# Shaping a minibinder for a molybdenum cofactor assembly chaperone

The starting design is a 76-residue minibinder that lays a short strand and two helices against its target, a nitrate reductase molybdenum cofactor assembly chaperone from Bacillales.

Target: MTNETSSILVIMSRVLDYPNYSFYNEYFPVEEYIKTQISTPKIRKEMLERLGFLFEMPFQNLQKCYVETFDYKEKTGLYLTAHELGDSRKRGAALINLQNMIYESGYENVSKELVDYIPMLFEFLTVAPENEKIVRLKKRLSYAIHRIMNNLSQSNPYYKIIEFLMIFVFEVPKSEEITLLENQREEADLEPLPYPMMYQ

Starting binder: RFRPAQDRDGMFEDLMDQFAFQIEFHIEELQIAIASGASREEIQAVAKRIAQLIRDRDDSREYYLRVFGDDLDDDD

Here is the predicted structure of the unmutated complex.
């Protein structure tokens, strides 16, 4: 992973967290960081523009927008295994396996969020050693981010953030892969399937 | 946000702590929603999330004990 991609993921991890006042007040320092650490001019311009649009909202409006976007709707939520497995009884096993992947990489998650929280997984990608499991995790995240984008209104300020991730960070899943994953998700909602239901 | 790993039972306990925190957080969210007159749909969404967390926690515990629990205890 490049230093540029790592910086993008760290920033977007914070941007996709529930807005807190300390981070909201730190937007100017984040803007300066982007200007100095994101070396690709097109990426830098796009980040500044899309984040600027998002953070122009008053703080309370940003919090309301976040909750309406990510907390009230399953199809746009920020939890990886919910996108892969839906309401399946297999989600508990998937969470153990994901937590074990982080453990086997030499780390423990000290966050209060469930292990499949996408912003936390962005951070994990920046510290994890590259291997086949990490490559597969990136593809799993690509599917989830793509699904979120397809279920967001283009008028939603967070759409611009999610779209940025699909253009500059993640590869768009092939249509055959999307169909296969959607069929597995629908089957998991209706049938008790054993893991592995994921790319594993 | 990450620290060096300790052991596998610690990894499982951390996940159980994540569930406990999330369940308590959403119970408080439900209480606030009811007190503030939130819509029926909002209250039902929070309640569904709590139920899903409890179910997923119990399924995680069952899976962990089945896959890792007996191997750890049988050698004594």
């Amino acid at each position: 992973m490049t230093n540029e991609t790592s910086s993008i993921l760290v920033i977007m991890s914070r941007v996709l967290d529930y807005p807190n006042y300390s981070f909201y007040n730190e937007y100017f320092p984040v803007e300066e960081y982007i200007k100095t650490q994101i070396s690709t001019p097109k990426i830098r311009k796009e980040m500044l523009e899309r984040l600027g649009f998002l953070f122009e909202m008053p703080f309370q409006n940003l919090q309301k927008c976040y909750v309406e976007t990510f907390d009230y709707k399953e199809k746009t939520g920020l939890y990886l295994t919910a996108h892969e497995l839906g309401d399946s009884r297999k989600r508990g096993a998937a969470l153990i396996n994901l937590q074990n992947m982080i453990y086997e990489s030499g780390y423990e998650n000290v966050s209060k969020e469930l292990v499949d929280y996408i912003p936390m997984l962005f951070e994990f990608l920046t510290v994890a050693p590259e291997n086949e499991k990490i490559v597969r995790l990136k593809k799993r995240l690509s599917y989830a981010i793509h699904r979120i984008m397809n279920n967001l209104s283009q008028s939603n300020p967070y759409y611009k953030i999610i779209e940025f991730l699909m253009i500059f960070v993640f590869e768009v899943p092939k249509s055959e892969e999307i169909t296969l994953l959607e069929n597995q998700r629908e089957e998991a909602d209706l049938e008790p399937l054993p893991y592995p239901m994921m790319y594993q | 946000r990450f620290r060096p790993a300790q052991d596998r039972d610690g990894m499982f306990e951390d996940l159980m702590d994540q569930f406990a925190f999330q369940i308590e957080f959403h119970i408080e969210e439900l209480q606030i929603a009811i007190a503030s007159g939130a819509s029926r749909e909002e209250i039902q969404a929070v309640a569904k999330r709590i139920a899903q967390l409890i179910r997923d926690r119990d399924d995680s515990r069952e899976y962990y004990l089945r896959v890792f629990g007996d191997d750890l205890d049988d050698d004594d």

The binder's strand pairs with the target's strand around E108. Its first helix crosses target L95, I96 and L114, and its second runs beside target D87 to N97. All structures and changes in binding here are computed, and none has been checked by measurement. Every mutation is in the binder, and each variant is built from and compared with the running best.

## Contacts with the target's loops

The first variant combines R8Y, Q18W and D59W. R8 hydrogen-bonds to target N100 and Y103, Q18 to the backbone of target V115, and D59 forms a salt bridge with target R89. The variant ranks far worse, with no reliable placement on the target. Bulky aromatics may fit these polar sites poorly, though their effects cannot be separated.

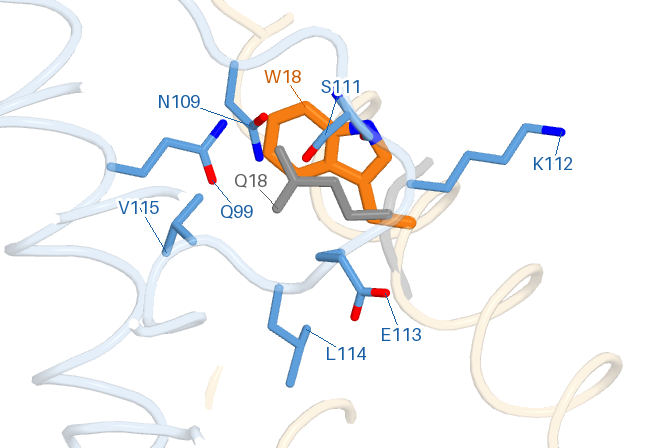
Q18W beside target K112 to V115, with the old side chain gray, the new one orange and target residues blue. In every panel, a dashed line is a polar contact in that particular model; the text follows the consensus of the predictions, so the two can differ.

Next come Q6S, Q22M and D59E, at residues touching target E108, the K112 backbone and R89, respectively. This set is expected to reduce affinity. S6 hydrogen-bonds to E108 and M22 reaches target Y79 and E113, but E59 loses the salt bridge. Keeping a charge does not guarantee keeping its geometry.

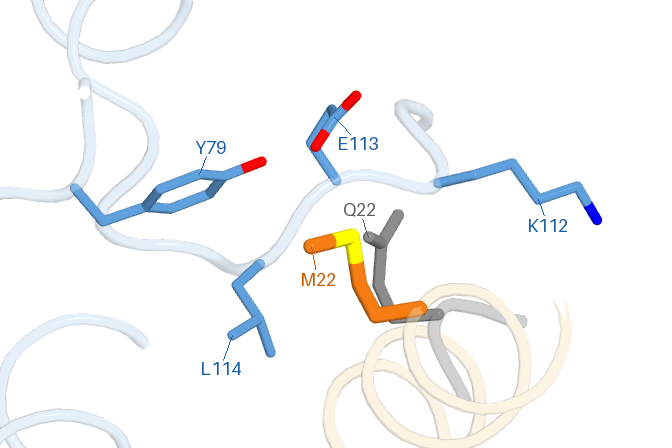
Q22M near target Y79, K112, E113 and L114.

## The strand and its neighboring loop

R1H, A5L and G10A alter a salt bridge to target E123, a contact with target Y103, G106 and Y107, and a glycine with no steady partner. The variant ranks better and becomes the running best. H1 loses the salt bridge but keeps its backbone bond to target V110, while L5 extends to target E108. Fuller packing and a stiffer backbone at A10 may both contribute.

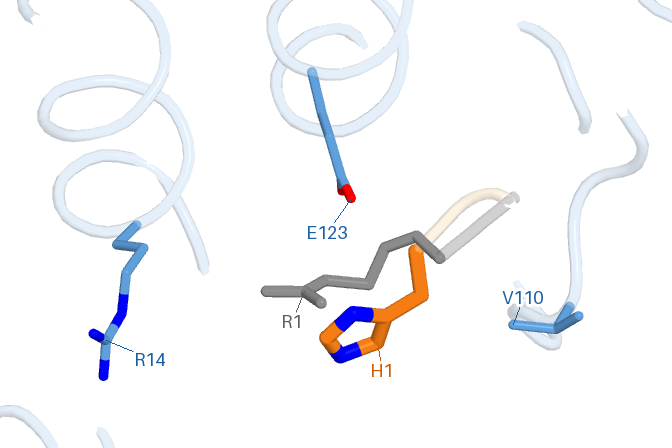
R1H with target R14, V110 and E123.

F2N replaces a ring nestled among target Y107, M120 and F124. With it come D7K, at the fringe of target Y103, and D14W, at a hydrogen bond to that tyrosine. The combination is predicted to be very harmful. W14 gains contacts, but N2 has no steady partner, and the backbone bonds of binder H1 and R3 vanish. The ring probably anchors the strand.

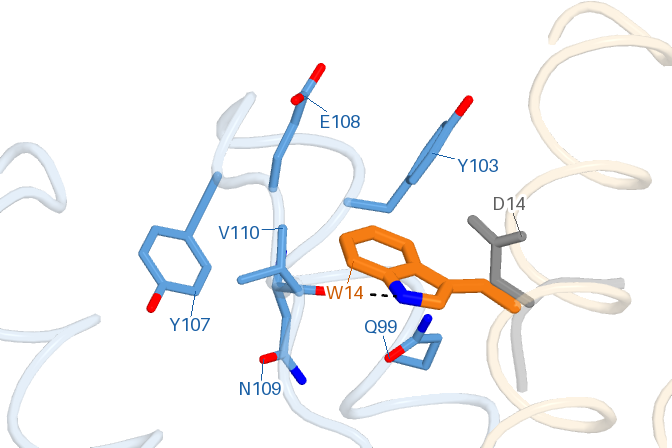
D14W near target Q99, Y103, E108 and N109.

## The first helix and the strand beside it

F12V, Q22T and A51L change a contact with target I96, the bond to the target K112 backbone, and a position without steady contacts. Together they are expected to enhance affinity, and all are carried forward. T22 meets target Y79 and binder Q18 gains contact with target K112 and V115, while V12 only grazes I96 and L51 finds no partner. The helix may sit more snugly, but no single mutation can be credited.

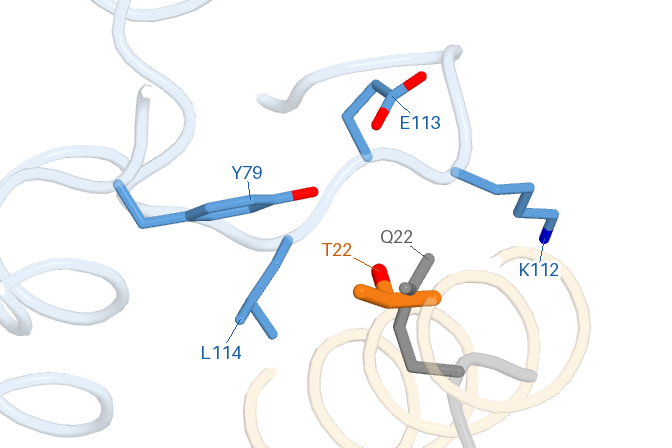
Q22T near target Y79 and K112 to L114.

The next variant carries Q18N, F21D and T22Q. Q18 bonds to target Q99 and V115, F21 lies against target K112 and E113, and T22 touches target Y79. It ranks lower. Q22 regains its bond to K112, but N18 loses both of glutamine's bonds, reaching the E113 backbone instead, and D21 loses E113. The shorter side chains at 18 and 21 likely cover this loop less well.

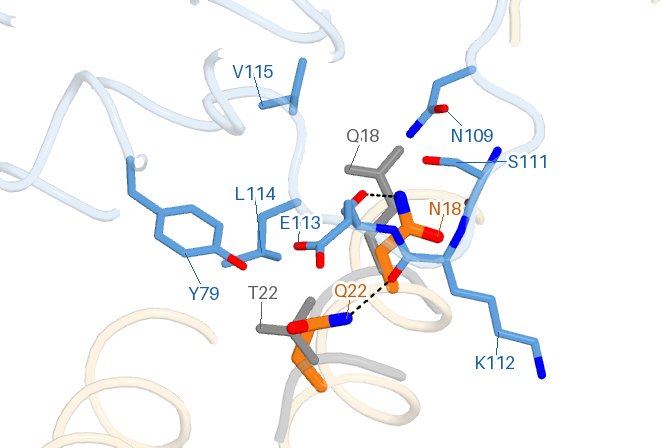
Q18N and T22Q along target K112 to V115, with Y79 also shown.

Q18N, again replacing the partner of target Q99 and V115, is now joined by F2L in the pocket at target F124 and D56L at a salt bridge to target R91. This variant ranks far lower. L2 keeps target M120, E123 and F124 but loses Y107 and V127, N18 holds only the E113 backbone, and L56 cannot pair with R91. Several supports appear to weaken together.

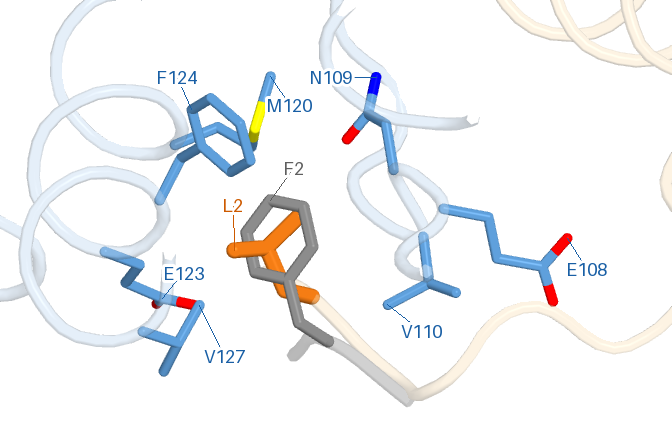
F2L with target M120, E123, F124 and V127.

Another variant groups F2L with F21D and T22Q, disturbing the same pocket and the contacts with target K112, E113 and Y79. It is predicted to be harmful. Leucine again covers less of the pocket, and D21 touches only K112. The drop is smaller than in the previous variant, suggesting that Q18N or D56L added to the cost there.

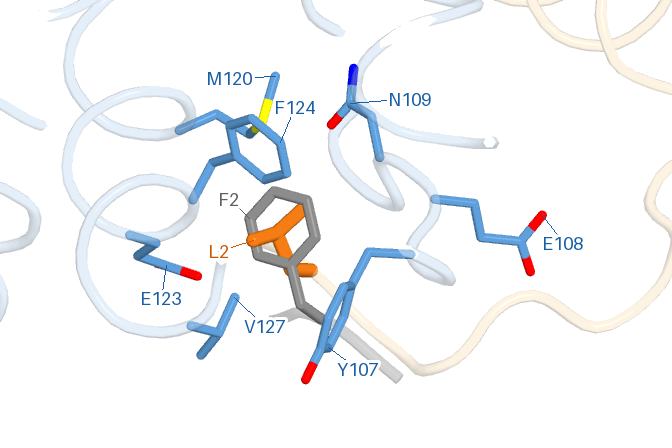
F2L among target Y107, M120, F124 and V127.

## The edges of the interface

D7V and D14M replace residues that graze and hydrogen-bond to target Y103, respectively, while E42W replaces one touching target Y72. Affinity is expected to fall sharply. W42 reaches target V67 and E68, but binder A33 and V46 lose Y72, and M14 makes only glancing contacts. As with tryptophan at 14, losing the aspartate's hydrogen bond may matter.

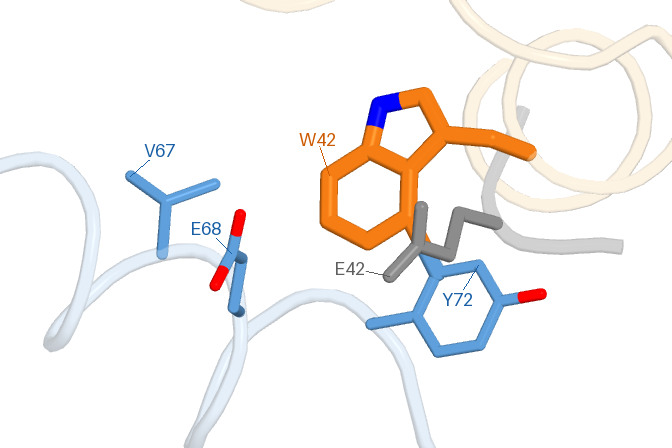
E42W beside target V67, E68 and Y72.

R8I, F21A and Y64R act on a faint contact with target Y103, the ring over target K112 and E113, and a ring against target I96. The variant ranks worse. I8 and R64 have no steady partners, and A21 scarcely reaches K112. Lost aromatic packing is a plausible cause.

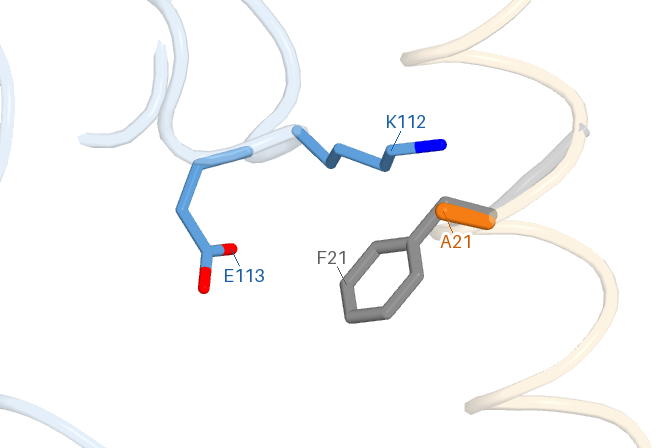
F21A next to target K112 and E113.

L5W, Q6H and E42Y follow. L5 lies along target Y103 and G106 to E108, Q6 brushes E108, and E42 touches target Y72. This set is expected to reduce affinity. W5 keeps only Y103, losing the backbone bond to G106, and H6 makes no steady contact. Y42 adds target V67, but binder A33 and V46 again lose Y72. The larger rings may crowd both sites.

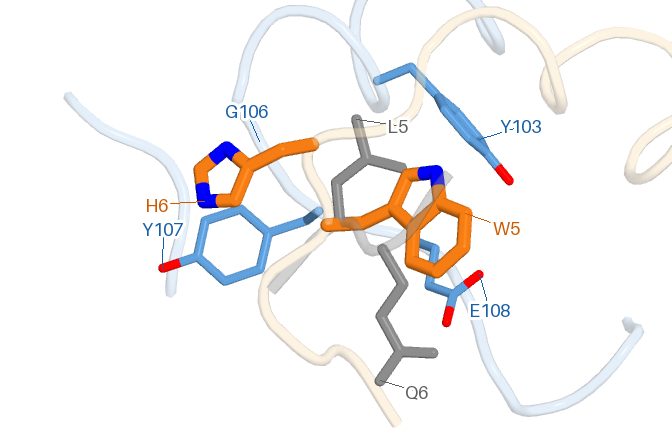
L5W and Q6H near target Y103 and G106 to E108.

## Along the helices

D17N, E29Y and D56P change a light contact with target K112, a contact with target D71 and Y72, and the salt bridge to target R91. The variant ranks far worse and has no dependable binding arrangement. Proline is the likeliest culprit, since it removes the charge and tends to break a helix.

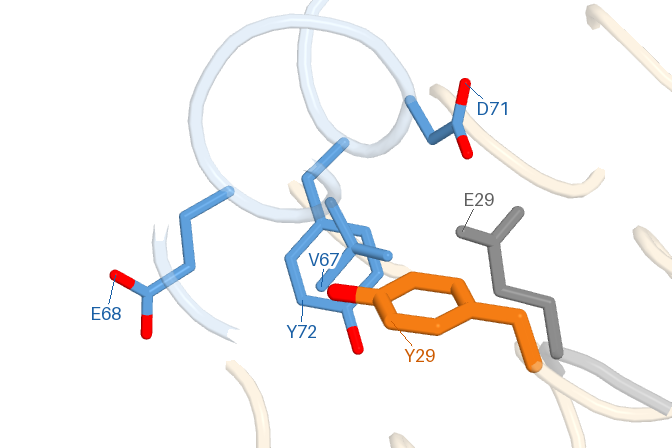
E29Y near target D71 and Y72, with the variant laid onto the earlier design's pose.

L5R, L15P and R55K replace the leucine by target G106, a leucine against target L95, I96 and V115, and an arginine bonded to the backbone of target D87 and S88. They are predicted to be very harmful, and the binder shifts. R5 keeps its backbone bond, but P15 retains only I96 and K55 loses arginine's bonds. Proline may distort the first helix while stripping its hydrophobic contacts.

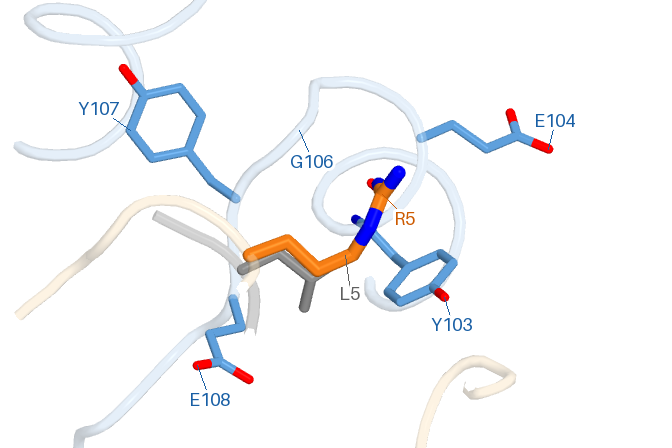
L5R beside target Y103, E104 and G106 to E108.

A10T, F19E and D59E involve a slight contact with target Y103, a ring against target L95 and L114, and the salt bridge to target R89. The variant ranks far lower, and its position is uncertain. Placing a charge against two leucines is probably costly, and E59 already failed to hold R89 in an earlier variant.

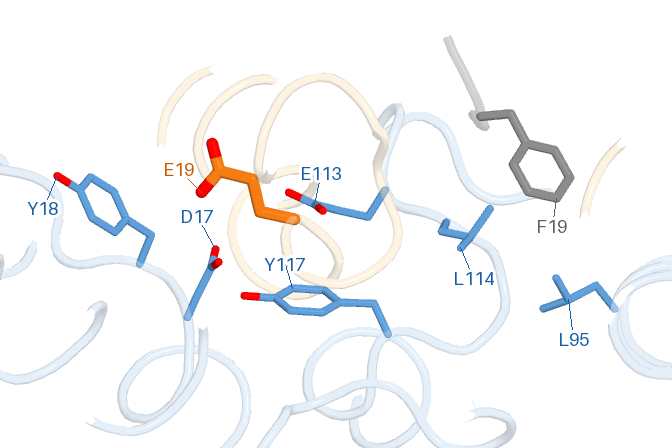
F19E near target L95 and L114, with the variant laid onto the earlier design's pose.

In D7L, A33W and S60T, the original residues skim target Y103, touch target Y72 and hydrogen-bond to the target G92 backbone, respectively. A large loss of affinity is expected. L7 has no steady partner, W33 trades Y72 for target V67 and E68, and T60 loses the hydrogen bond. Small side chains may suit 33 and 60 better. Every variant altering D7 has also ranked far worse, which its sparse contacts do not explain.

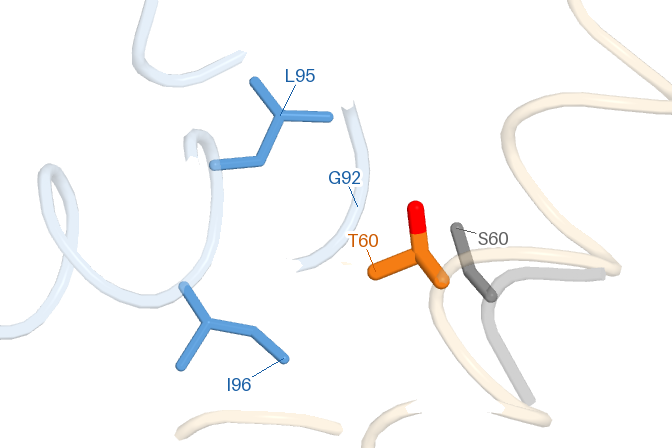
S60T by target G92, L95 and I96, with the old binder laid onto the new pose.

V12T, L15Q and L53F change a light contact with target I96, the leucine against target L95, I96 and V115, and a faint contact with target L114. The variant ranks far worse and cannot be placed with confidence. Polar glutamine, like proline, is probably a poor substitute for leucine on this hydrophobic patch.

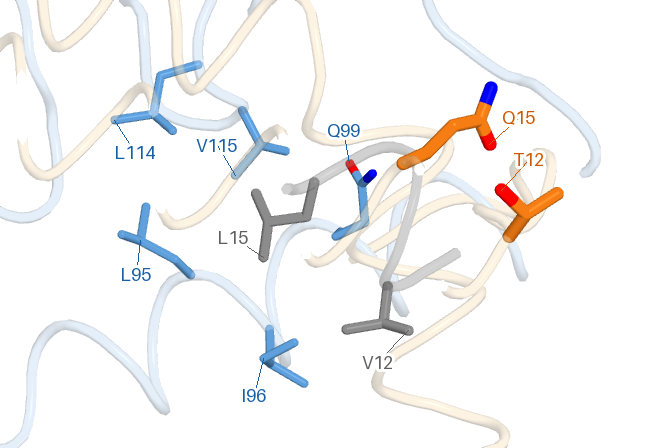
L15Q and V12T near target L95, I96 and V115, with the variant laid onto the earlier design's pose.

## What this target asks of a binder

The best design overall carries R1H, A5L, G10A, F12V, Q22T and A51L. It ranks above the start, and its predicted interface is confident.

Final binder: HFRPLQDRDAMVEDLMDQFAFTIEFHIEELQIAIASGASREEIQAVAKRILQLIRDRDDSREYYLRVFGDDLDDDD

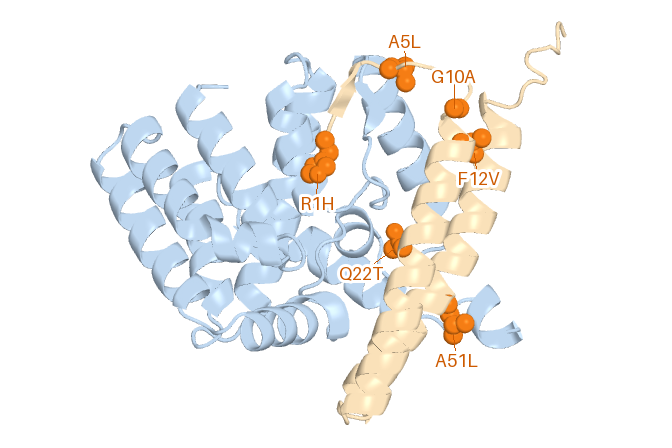
The final complex, with the target pale blue, the binder pale orange and side chains that differ from the start as orange spheres.

Mutations came in groups, so preferences at single positions are inferences. The predictions favor a binder strand paired with target E108 and V110, with phenylalanine at 2 filling the pocket by target F124 and leucine at 5 beside it. On the first helix they favor hydrophobic L15 and F19 against target L95, and Q18, F21 and T22 over the target's K112 to V115 loop and Y79.

The polar contacts appear to depend on exact reach: binder D14 to target Y103, R55 to the D87 and S88 backbone, D56 to R91, D59 to R89, and S60 to G92. The predictions argue against prolines in the helices, polar groups at 2, 15 or 19, and bulky rings at 5, 33 or 42, even where a larger side chain makes new contacts.